Scientist: An arginine on one helix of our target, a TusA family sulfurtransferase, lies among the heavy-chain loops of a designed antibody Fv.

The target sequence is: MSHADWEDVVDSPEELDDETAESLLEGAAAVQDMTGEVCPYPQIEAKKAIQRLESGDLLVQETDHVPSTENVPKSVEGEAEAQVWRSGDGLYRIFLRKA

The starting Fv is: VH: EVQLVESGGGLVQPGGSLRLSCAASGFTLSLFYMNWVRQAPGKGLEWVGEIKDEDSGGTTHYAESVKGRFTISRDDSKNSLYLQMNSLKTEDTAVYYCARLANLDSKYFILLGQKEPWGQGTTVTVSS VL: DIVMTQTPLSLSVTPGQPASISCKSSQSLLLRFGFTGLNWVLQKPGQSPQRLIYEVSRRDSGVPDRFSGSGSGTDFTLKISRVEAEDVGVYYCMQTKSPPTFGQGTKLEIK

Predicted complex (target, then binder):
């Protein structure tokens, strides 16, 4: 595989299946409800929550704002790794594991 | 390593005052709810009061038994928590602990599963 | 204030045998997002309190798996599957939904 084809740099976070997302949620250290909120509040609040976490801890942000599924991970790039779950009815969970 | 160290305990007469200190290291104290908990000799743990994180307004709440007599404050520049105790009574005799209780419940999030450090305790004796 | 009631208040156990401690709250401890603000704290003789279990059933780092928590709403249980000598001390349930409050404590001794 060439450099250009690829998985090495993920601008969009990995999407989770339902079973994995439910399992990860059970281990969350923090949960945020950002439904009804738009830029910049999801990013601001994710950063605030991450400041309070330990390395390896999982933050789960719930949102109905589609751009947050990319913007929140990007705003904490280098501080946390992101995975996303989609409900199929307009609800999303952004799973942020603090580095 | 997250640590809390209490100091300022001692012997005081009824009606007197005393100020306890709690130095925090390894975390930013103003990001968390902080609590004072006490334990009278031979008794169980009794919550004394809390100060909320700065983002939640830094408001304080107290157990009814100490309300109006005790004041919790925070000095962010020293990363330190204080308990000012006035009008002390013999029933205030206890070991006093500062503790970070992990259950932060702010407008947007609930924080669970963080380390919950307790200090080593400082002894207050109120006696004639 | 939320009143926390523990039973028993004292427990004497032969090493290797199980122990069970009950904690009941005067109000539901349910938080937002389906979490429950119920913790278990152990104070070993001569030591500061230390948390063992948070959010009903989640063990803190370094806590042996012989400790387990369960329950919901207002009724909670801490179980020790096989008591060891190092487990002696006073166990408190603590709620963190409202201003924190503690149960009376359960003193665990080795018979």
């Amino acid at each position: 595989m060439s450099h250009a084809d690829w998985e090495d740099v993920v601008d969009s976070p990995e999407e989770l299946d339902d079973e994995t997302a439910e399992s990860l949620l059970e281990g969350a250290a923090a949960v945020q409800d950002m439904t009804g909120e738009v830029c910049p509040y999801p990013q601001i609040e994710a950063k605030k929550a991450i400041q309070r976490l330990e390395s390896g801890d999982l933050l789960v942000q719930e949102t109905d704002h589609v751009p947050s599924t990319e913007n929140v991970p990007k705003s904490v790039e280098g501080e946390a790794e992101a995975q996303v779950w989609r409900s199929g009815d307009g609800l999303y969970r952004i799973f942020l594991r603090k580095a | 390593e997250v640590q809390l160290v209490e100091s300022g305990g001692g012997l005081v007469q009824p009606g007197g005052s005393l100020r306890l200190s709690c130095a925090a290291s390894g975390f930013t104290l103003s990001l968390f709810y902080m609590n004072w908990v006490r334990q009278a000799p031979g008794k169980g743990l009794e919550w004394v009061g809390e100060i909320k994180d700065e983002d939640s307004g830094g408001t304080t709440h107290y157990a009814e038994s100490v309300k109006g007599r005790f004041t919790i404050s925070r000095d962010d520049s020293k990363n330190s928590l204080y308990l000012q105790m006035n009008s002390l009574k013999t029933e205030d005799t206890a070991v006093y602990y500062c503790a970070r209780l992990a259950n932060l419940d702010s407008k947007y999030f609930i924080l669970l599963g963080q380390k919950e450090p307790w200090g080593q305790g400082t002894t207050v004796t109120v006696s004639s | 204030d939320i009143v926390m009631t523990q039973t028993p208040l004292s427990l004497s156990v032969t090493p290797g045998q199980p122990a069970s401690i009950s904690c009941k709250s005067s109000q539901s401890l349910l938080l937002r997002f389906g979490f429950t603000g119920l913790n278990w704290v152990l104070q070993k003789p001569g030591q500061s309190p230390q948390r063992l279990i948070y959010e009903v059933s989640r063990r803190d780092s370094g806590v042996p798996d012989r400790f387990s928590g369960s329950g919901s709403g207002t009724d909670f249980t801490l179980k020790i599957s096989r008591v060891e000598a190092e487990d002696v001390g006073v166990y408190y349930c603590m709620q963190t939904k409202s201003p924190p409050t503690f149960g009376q404590g359960t003193k665990l001794e080795i018979k």

Numbering is sequential along each chain, with HC for the antibody's heavy chain and LC for its light chain. How do the partners meet?

Colleague: That arginine is target Arg52, contacted by HC Leu31, Phe32, Asp53 and Phe109. HC CDR3 makes backbone hydrogen bonds along target Ala29, Val31 and Asp33, with the LC alongside. Every structure here is a prediction, and every binding outcome is inferred from those structures without any measurement.

Scientist: With the starting design as the baseline, what does LC F33N do?

Colleague: Predicted binding is reduced. The phenylalanine in CDR1 lies against target Val31, Gln32 and Asp33, whereas the smaller, polar asparagine finds no lasting contact. Hydrogen bonds shift elsewhere too, with HC Tyr108 losing its backbone bond to target Asp33. The baseline stays.

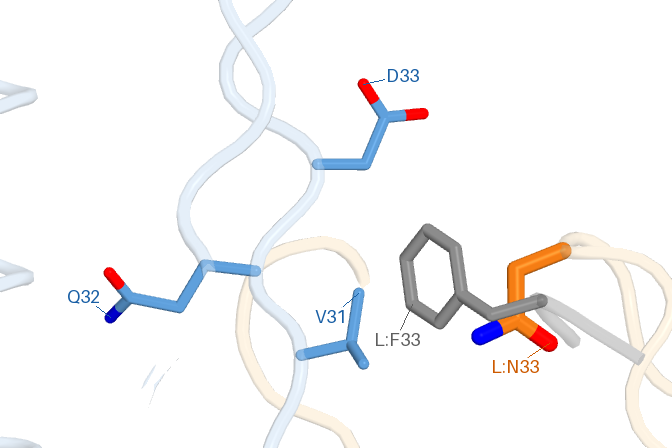
LC F33N beside target Val31, Gln32 and Asp33, with the old side chain gray, the new one orange and target residues blue. The close-ups each come from a single predicted structure, whose polar contacts are dashed; some don't hold up in repeat predictions, and the text doesn't count them.

Scientist: What about HC D53N, in CDR2?

Colleague: That is a predicted loss. Aspartate forms a salt bridge with target Arg52, while asparagine only grazes it. The two side chains are nearly the same size, so the missing negative charge is the likely cause.

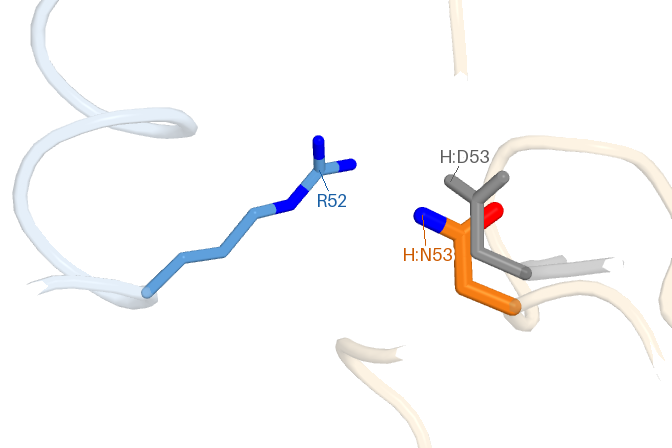
HC D53N with target Arg52.

Scientist: How does the HC L112I mutant fare, in CDR3?

Colleague: Predicted binding is essentially unchanged. Both residues make a backbone hydrogen bond with target Ala29, which plausibly explains the tolerance. Isoleucine also rests against that alanine, to no evident benefit, so the baseline keeps leucine.

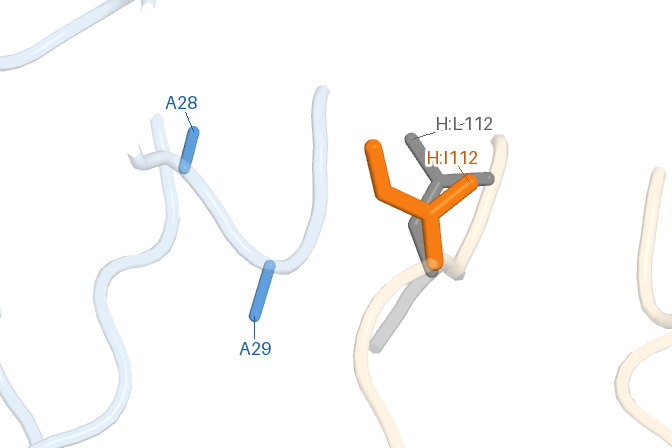
HC L112I with target Ala28 and Ala29.

Scientist: And LC R58K, in CDR2?

Colleague: It comes out about level with the baseline. Arginine hydrogen-bonds to the backbone of target Glu26 and Ala28, and lysine keeps the bond to Glu26. Another long, positive donor seems to suffice, though the mutation is not carried forward.

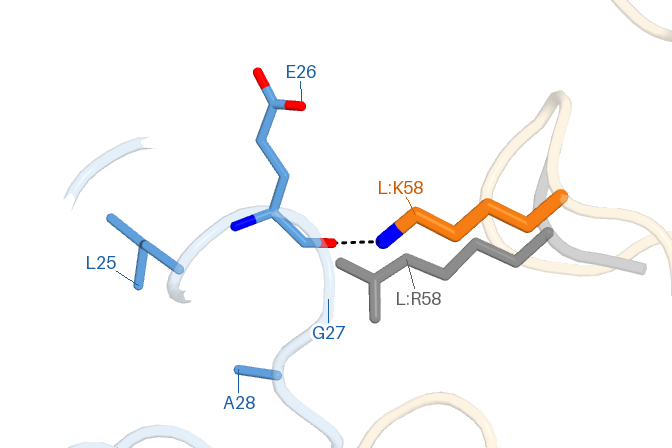
LC R58K with target Leu25, Glu26, Gly27 and Ala28.

Scientist: What happens with HC I110R, in CDR3?

Colleague: There is no appreciable predicted change. The backbone hydrogen bond with target Val31 survives, and arginine adds packing against that valine. HC Gly113 and Gln114 also gain hydrogen bonds to the target backbone. A position that binds through its main chain can apparently accept quite different chemistry. Isoleucine stays.

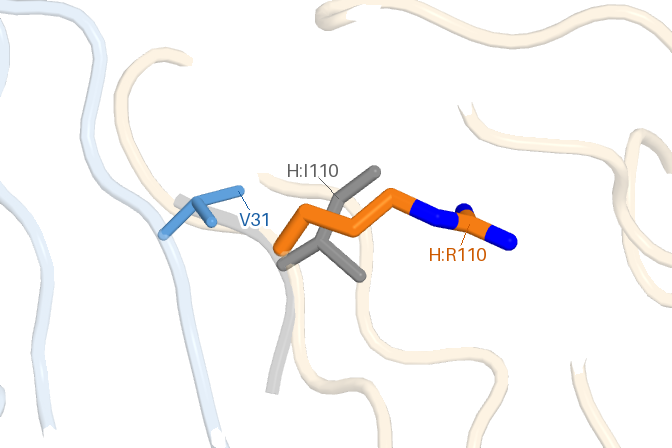
HC I110R with target Val31.

Scientist: What does LC R58E give?

Colleague: A predicted loss. The hydrogen bonds to the backbone of target Glu26 and Ala28 disappear, and glutamate makes no stable contact in their place. Unlike arginine or lysine, it cannot donate to a backbone carbonyl, and its charge may also sit poorly near Glu26.

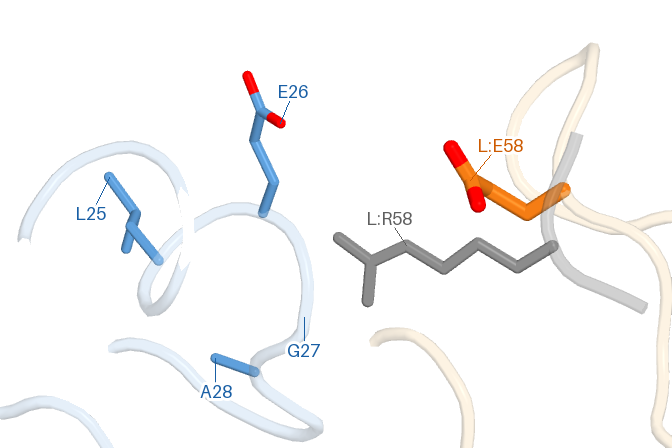
LC R58E with target Leu25, Glu26, Gly27 and Ala28.

Scientist: How about HC D53E?

Colleague: Predicted binding holds about steady. Glutamate is longer than aspartate but preserves the salt bridge with target Arg52. Taken with the asparagine mutant, this suggests that charge matters more here than exact reach. The baseline retains aspartate.

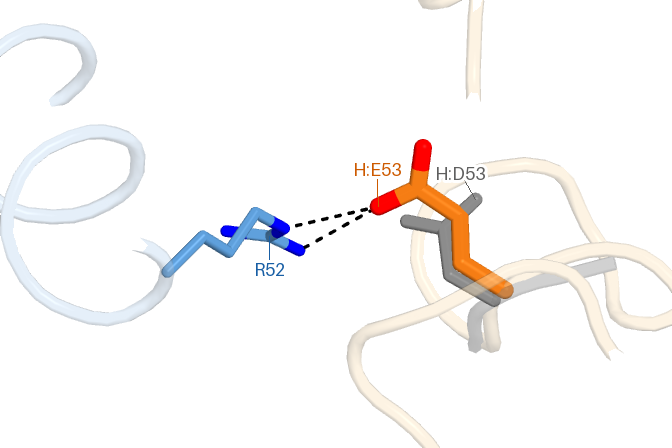
HC D53E with target Arg52.

Scientist: And HC F32E, in CDR1?

Colleague: Predicted binding is reduced. The phenylalanine ring lies against target Arg52, but glutamate hardly reaches it despite the opposite charge. Salt bridges appear elsewhere, from HC Lys107 to target Glu37 and from LC Arg32 to target Asp33, while HC Tyr108 loses its backbone bond to Asp33. My inference is that this position serves the arginine best as a broad packing surface.

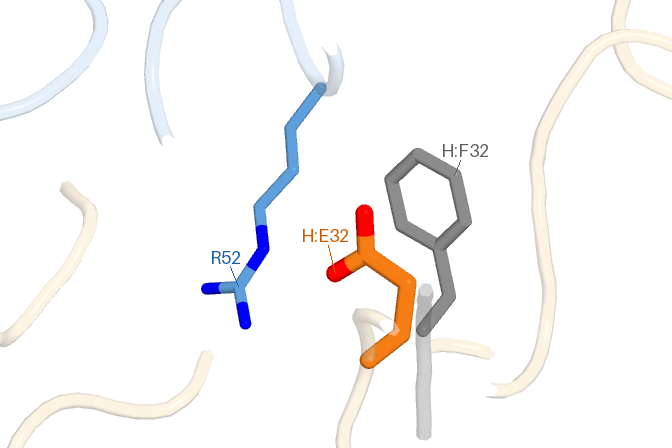
HC F32E with target Arg52.

Scientist: What does HC F109L do, in CDR3?

Colleague: It brings a predicted gain, and this mutant becomes the baseline. Phenylalanine contacts target Gln32, Ala49 and Arg52; leucine keeps Gln32 and Ala49, and HC Gln114 now settles against target Asp57. A smaller hydrophobic side chain may fit more easily between the target's strand and helix, though the contacts alone do not explain the gain.

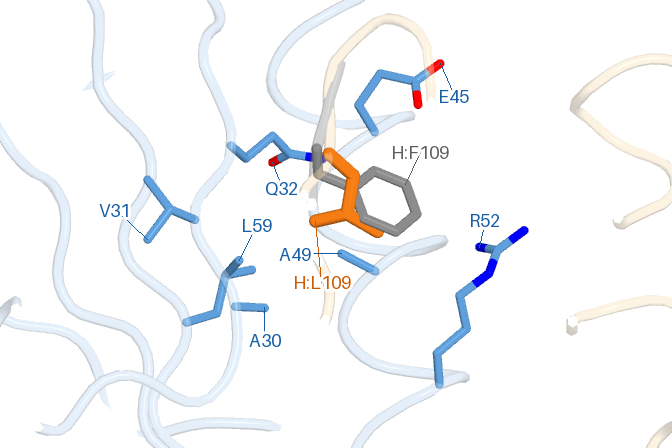
HC F109L with target Ala30, Val31, Gln32, Glu45, Ala49, Arg52 and Leu59.

Scientist: From that baseline, what about HC L109D?

Colleague: The predicted loss is large. Aspartate hydrogen-bonds to target Gln32 and forms a salt bridge with Arg52, but gives up leucine's packing on Gln32 and Ala49. HC Leu111 and Gln114 also lose their packing against target Arg52 and Asp57, respectively. The new polar bonds probably cannot repay the cost of stripping water from a charge in this niche.

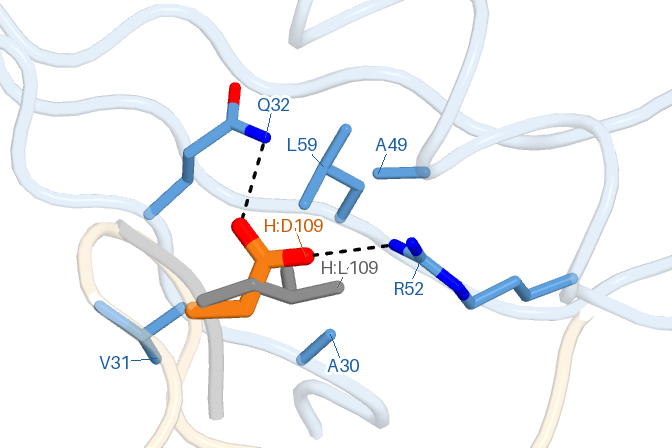
HC L109D with target Ala30, Val31, Gln32, Ala49, Arg52 and Leu59.

Scientist: How does LC F33L compare with the baseline?

Colleague: Its predicted binding is reduced. Leucine touches target Val31 and Asp33, just as phenylalanine does in this baseline, so the local partners do not explain it. Elsewhere, HC Leu111 and Gln114 lose packing, and LC Arg58 trades its bond to target Ala28 for contact with Glu26. A flat ring may cover this strand better than a branched chain.

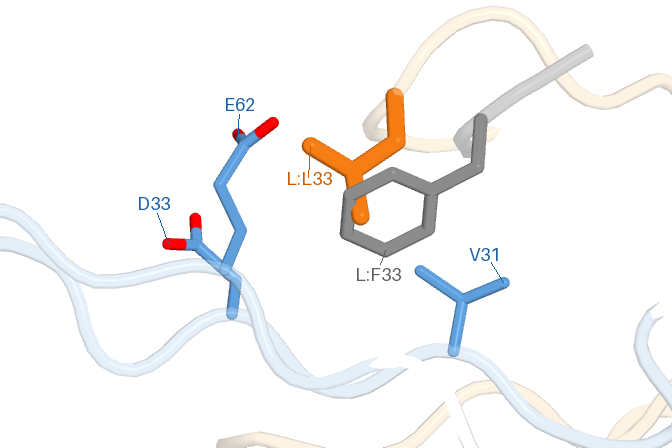
LC F33L with target Val31, Asp33 and Glu62.

Scientist: And LC F33M?

Colleague: This is also a predicted loss. Flexible methionine still reaches target Val31 and Asp33, and HC Gly113 gains a backbone bond with target Ala29, but the packing by HC Leu111 and Gln114 again goes. Hydrophobic character alone seems insufficient to replace the ring.

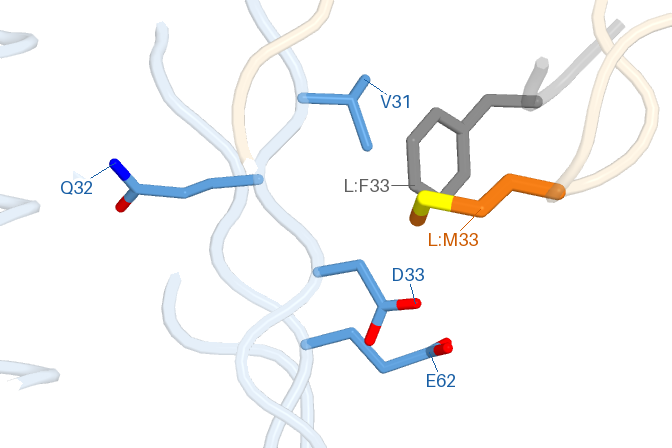
LC F33M with target Val31, Gln32, Asp33 and Glu62.

Scientist: What comes of LC R58S?

Colleague: The mutation reduces predicted binding. Arginine's bonds to the backbone of target Glu26 and Ala28 vanish, and serine holds no persistent contact. HC Leu111 and Gln114 lose packing here too. Serine can donate a hydrogen bond, but is presumably too short to span the gap that arginine and lysine cross.

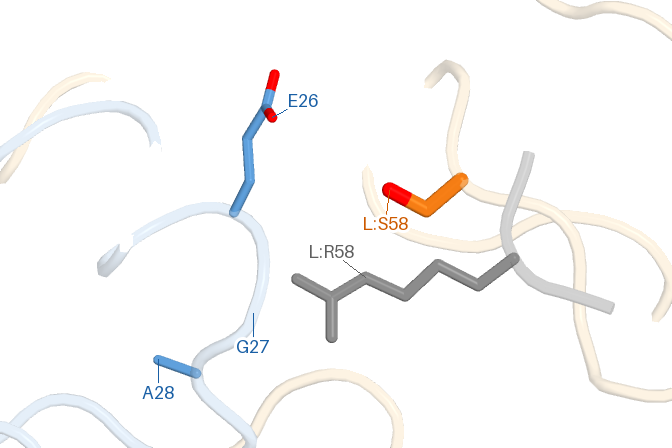
LC R58S with target Glu26, Gly27 and Ala28.

Scientist: What does LC F33N do now that the baseline carries HC F109L?

Colleague: Predicted binding is sharply reduced. Asparagine fails to maintain the ring's contacts with target Val31 and Asp33. HC Leu112 picks up target Ala28, but HC Leu111 and Gln114 lose their packing. On this baseline, a small polar residue fares worse than either hydrophobic replacement, consistent with a need to cover the strand.

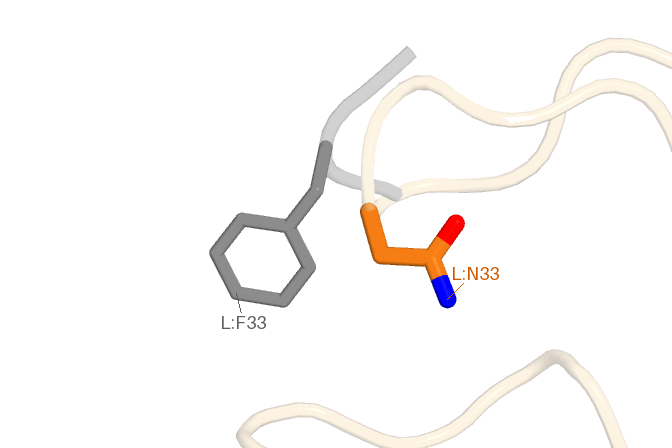
LC F33N, with the old binder laid onto the new pose and no target residue near enough to draw.

Scientist: How about HC Q114V, in CDR3?

Colleague: Predicted binding is improved, and the mutation joins the baseline. Glutamine touches and hydrogen-bonds to target Asp57, whereas valine sits against target Ala29. HC Gly113 gains a backbone bond with Ala29, HC Leu109 reaches target Arg52, and LC Phe33 regains target Gln32. Against that, HC Leu111 leaves Arg52 and LC Arg58 loses its bond to target Ala28. Valine favors an extended backbone, so it may help the loop pair with the target.

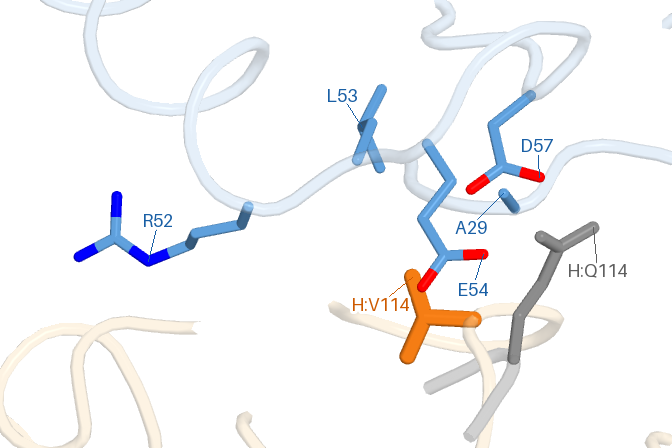
HC Q114V with target Ala29, Arg52, Leu53, Glu54 and Asp57.

Scientist: And HC L109K on that baseline?

Colleague: It gives a large predicted loss. Lysine still touches target Arg52 but brings a positive charge close to it, and leucine's contacts with target Gln32 and Ala49 are gone. A new salt bridge from LC Arg32 to target Asp33 does not compensate. Repulsion may contribute, but since aspartate also fares badly, lost hydrophobic packing is the likelier common cause.

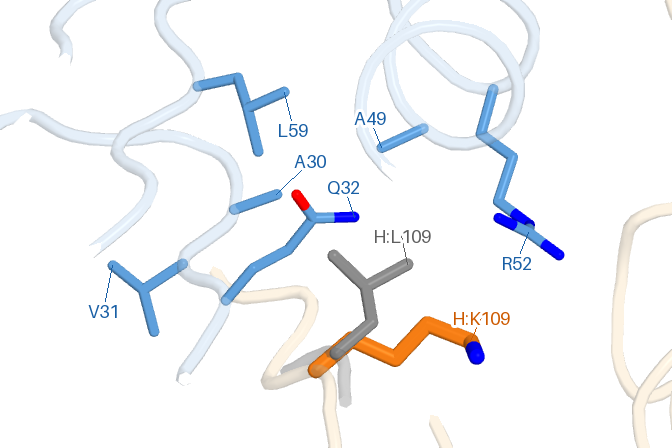
HC L109K with target Ala30, Val31, Gln32, Ala49, Arg52 and Leu59.

Scientist: Which design is best overall?

Colleague: The one carrying HC F109L and HC Q114V. It shows a large predicted gain over the start, and its interface is modelled with confidence.

Its sequence is: VH: EVQLVESGGGLVQPGGSLRLSCAASGFTLSLFYMNWVRQAPGKGLEWVGEIKDEDSGGTTHYAESVKGRFTISRDDSKNSLYLQMNSLKTEDTAVYYCARLANLDSKYLILLGVKEPWGQGTTVTVSS VL: DIVMTQTPLSLSVTPGQPASISCKSSQSLLLRFGFTGLNWVLQKPGQSPQRLIYEVSRRDSGVPDRFSGSGSGTDFTLKISRVEAEDVGVYYCMQTKSPPTFGQGTKLEIK

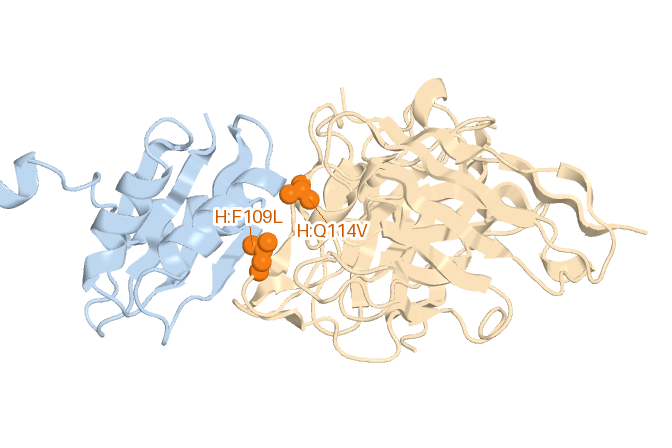
The whole final complex, with the target pale blue, the binder pale orange and the side chains that differ from the start as orange spheres.

Scientist: So what does this target want from a binder?

Colleague: The predictions favor an HC CDR3 that pairs its backbone with target Ala29, Val31 and Asp33, using HC Tyr108, Ile110, Leu112 and Gly113. HC positions 110 and 112 each tolerate the one substitution tried. Nearby, hydrophobic side chains are preferred: leucine at HC 109, between strand and helix, and valine at HC 114, against target Ala29.

Around target Arg52, they favor a phenylalanine ring at HC 32 and an acid of either length at HC 53. On the LC, they favor phenylalanine at 33 to cover the strand, and a long, positive donor at 58 to reach the backbone of target Glu26.

They argue against either charge at HC 109, glutamate at HC 32, neutralizing HC 53, a nonaromatic residue at LC 33, and a short or acidic one at LC 58. In these mutants, a new salt bridge does not make up for the predicted cost of lost hydrophobic packing.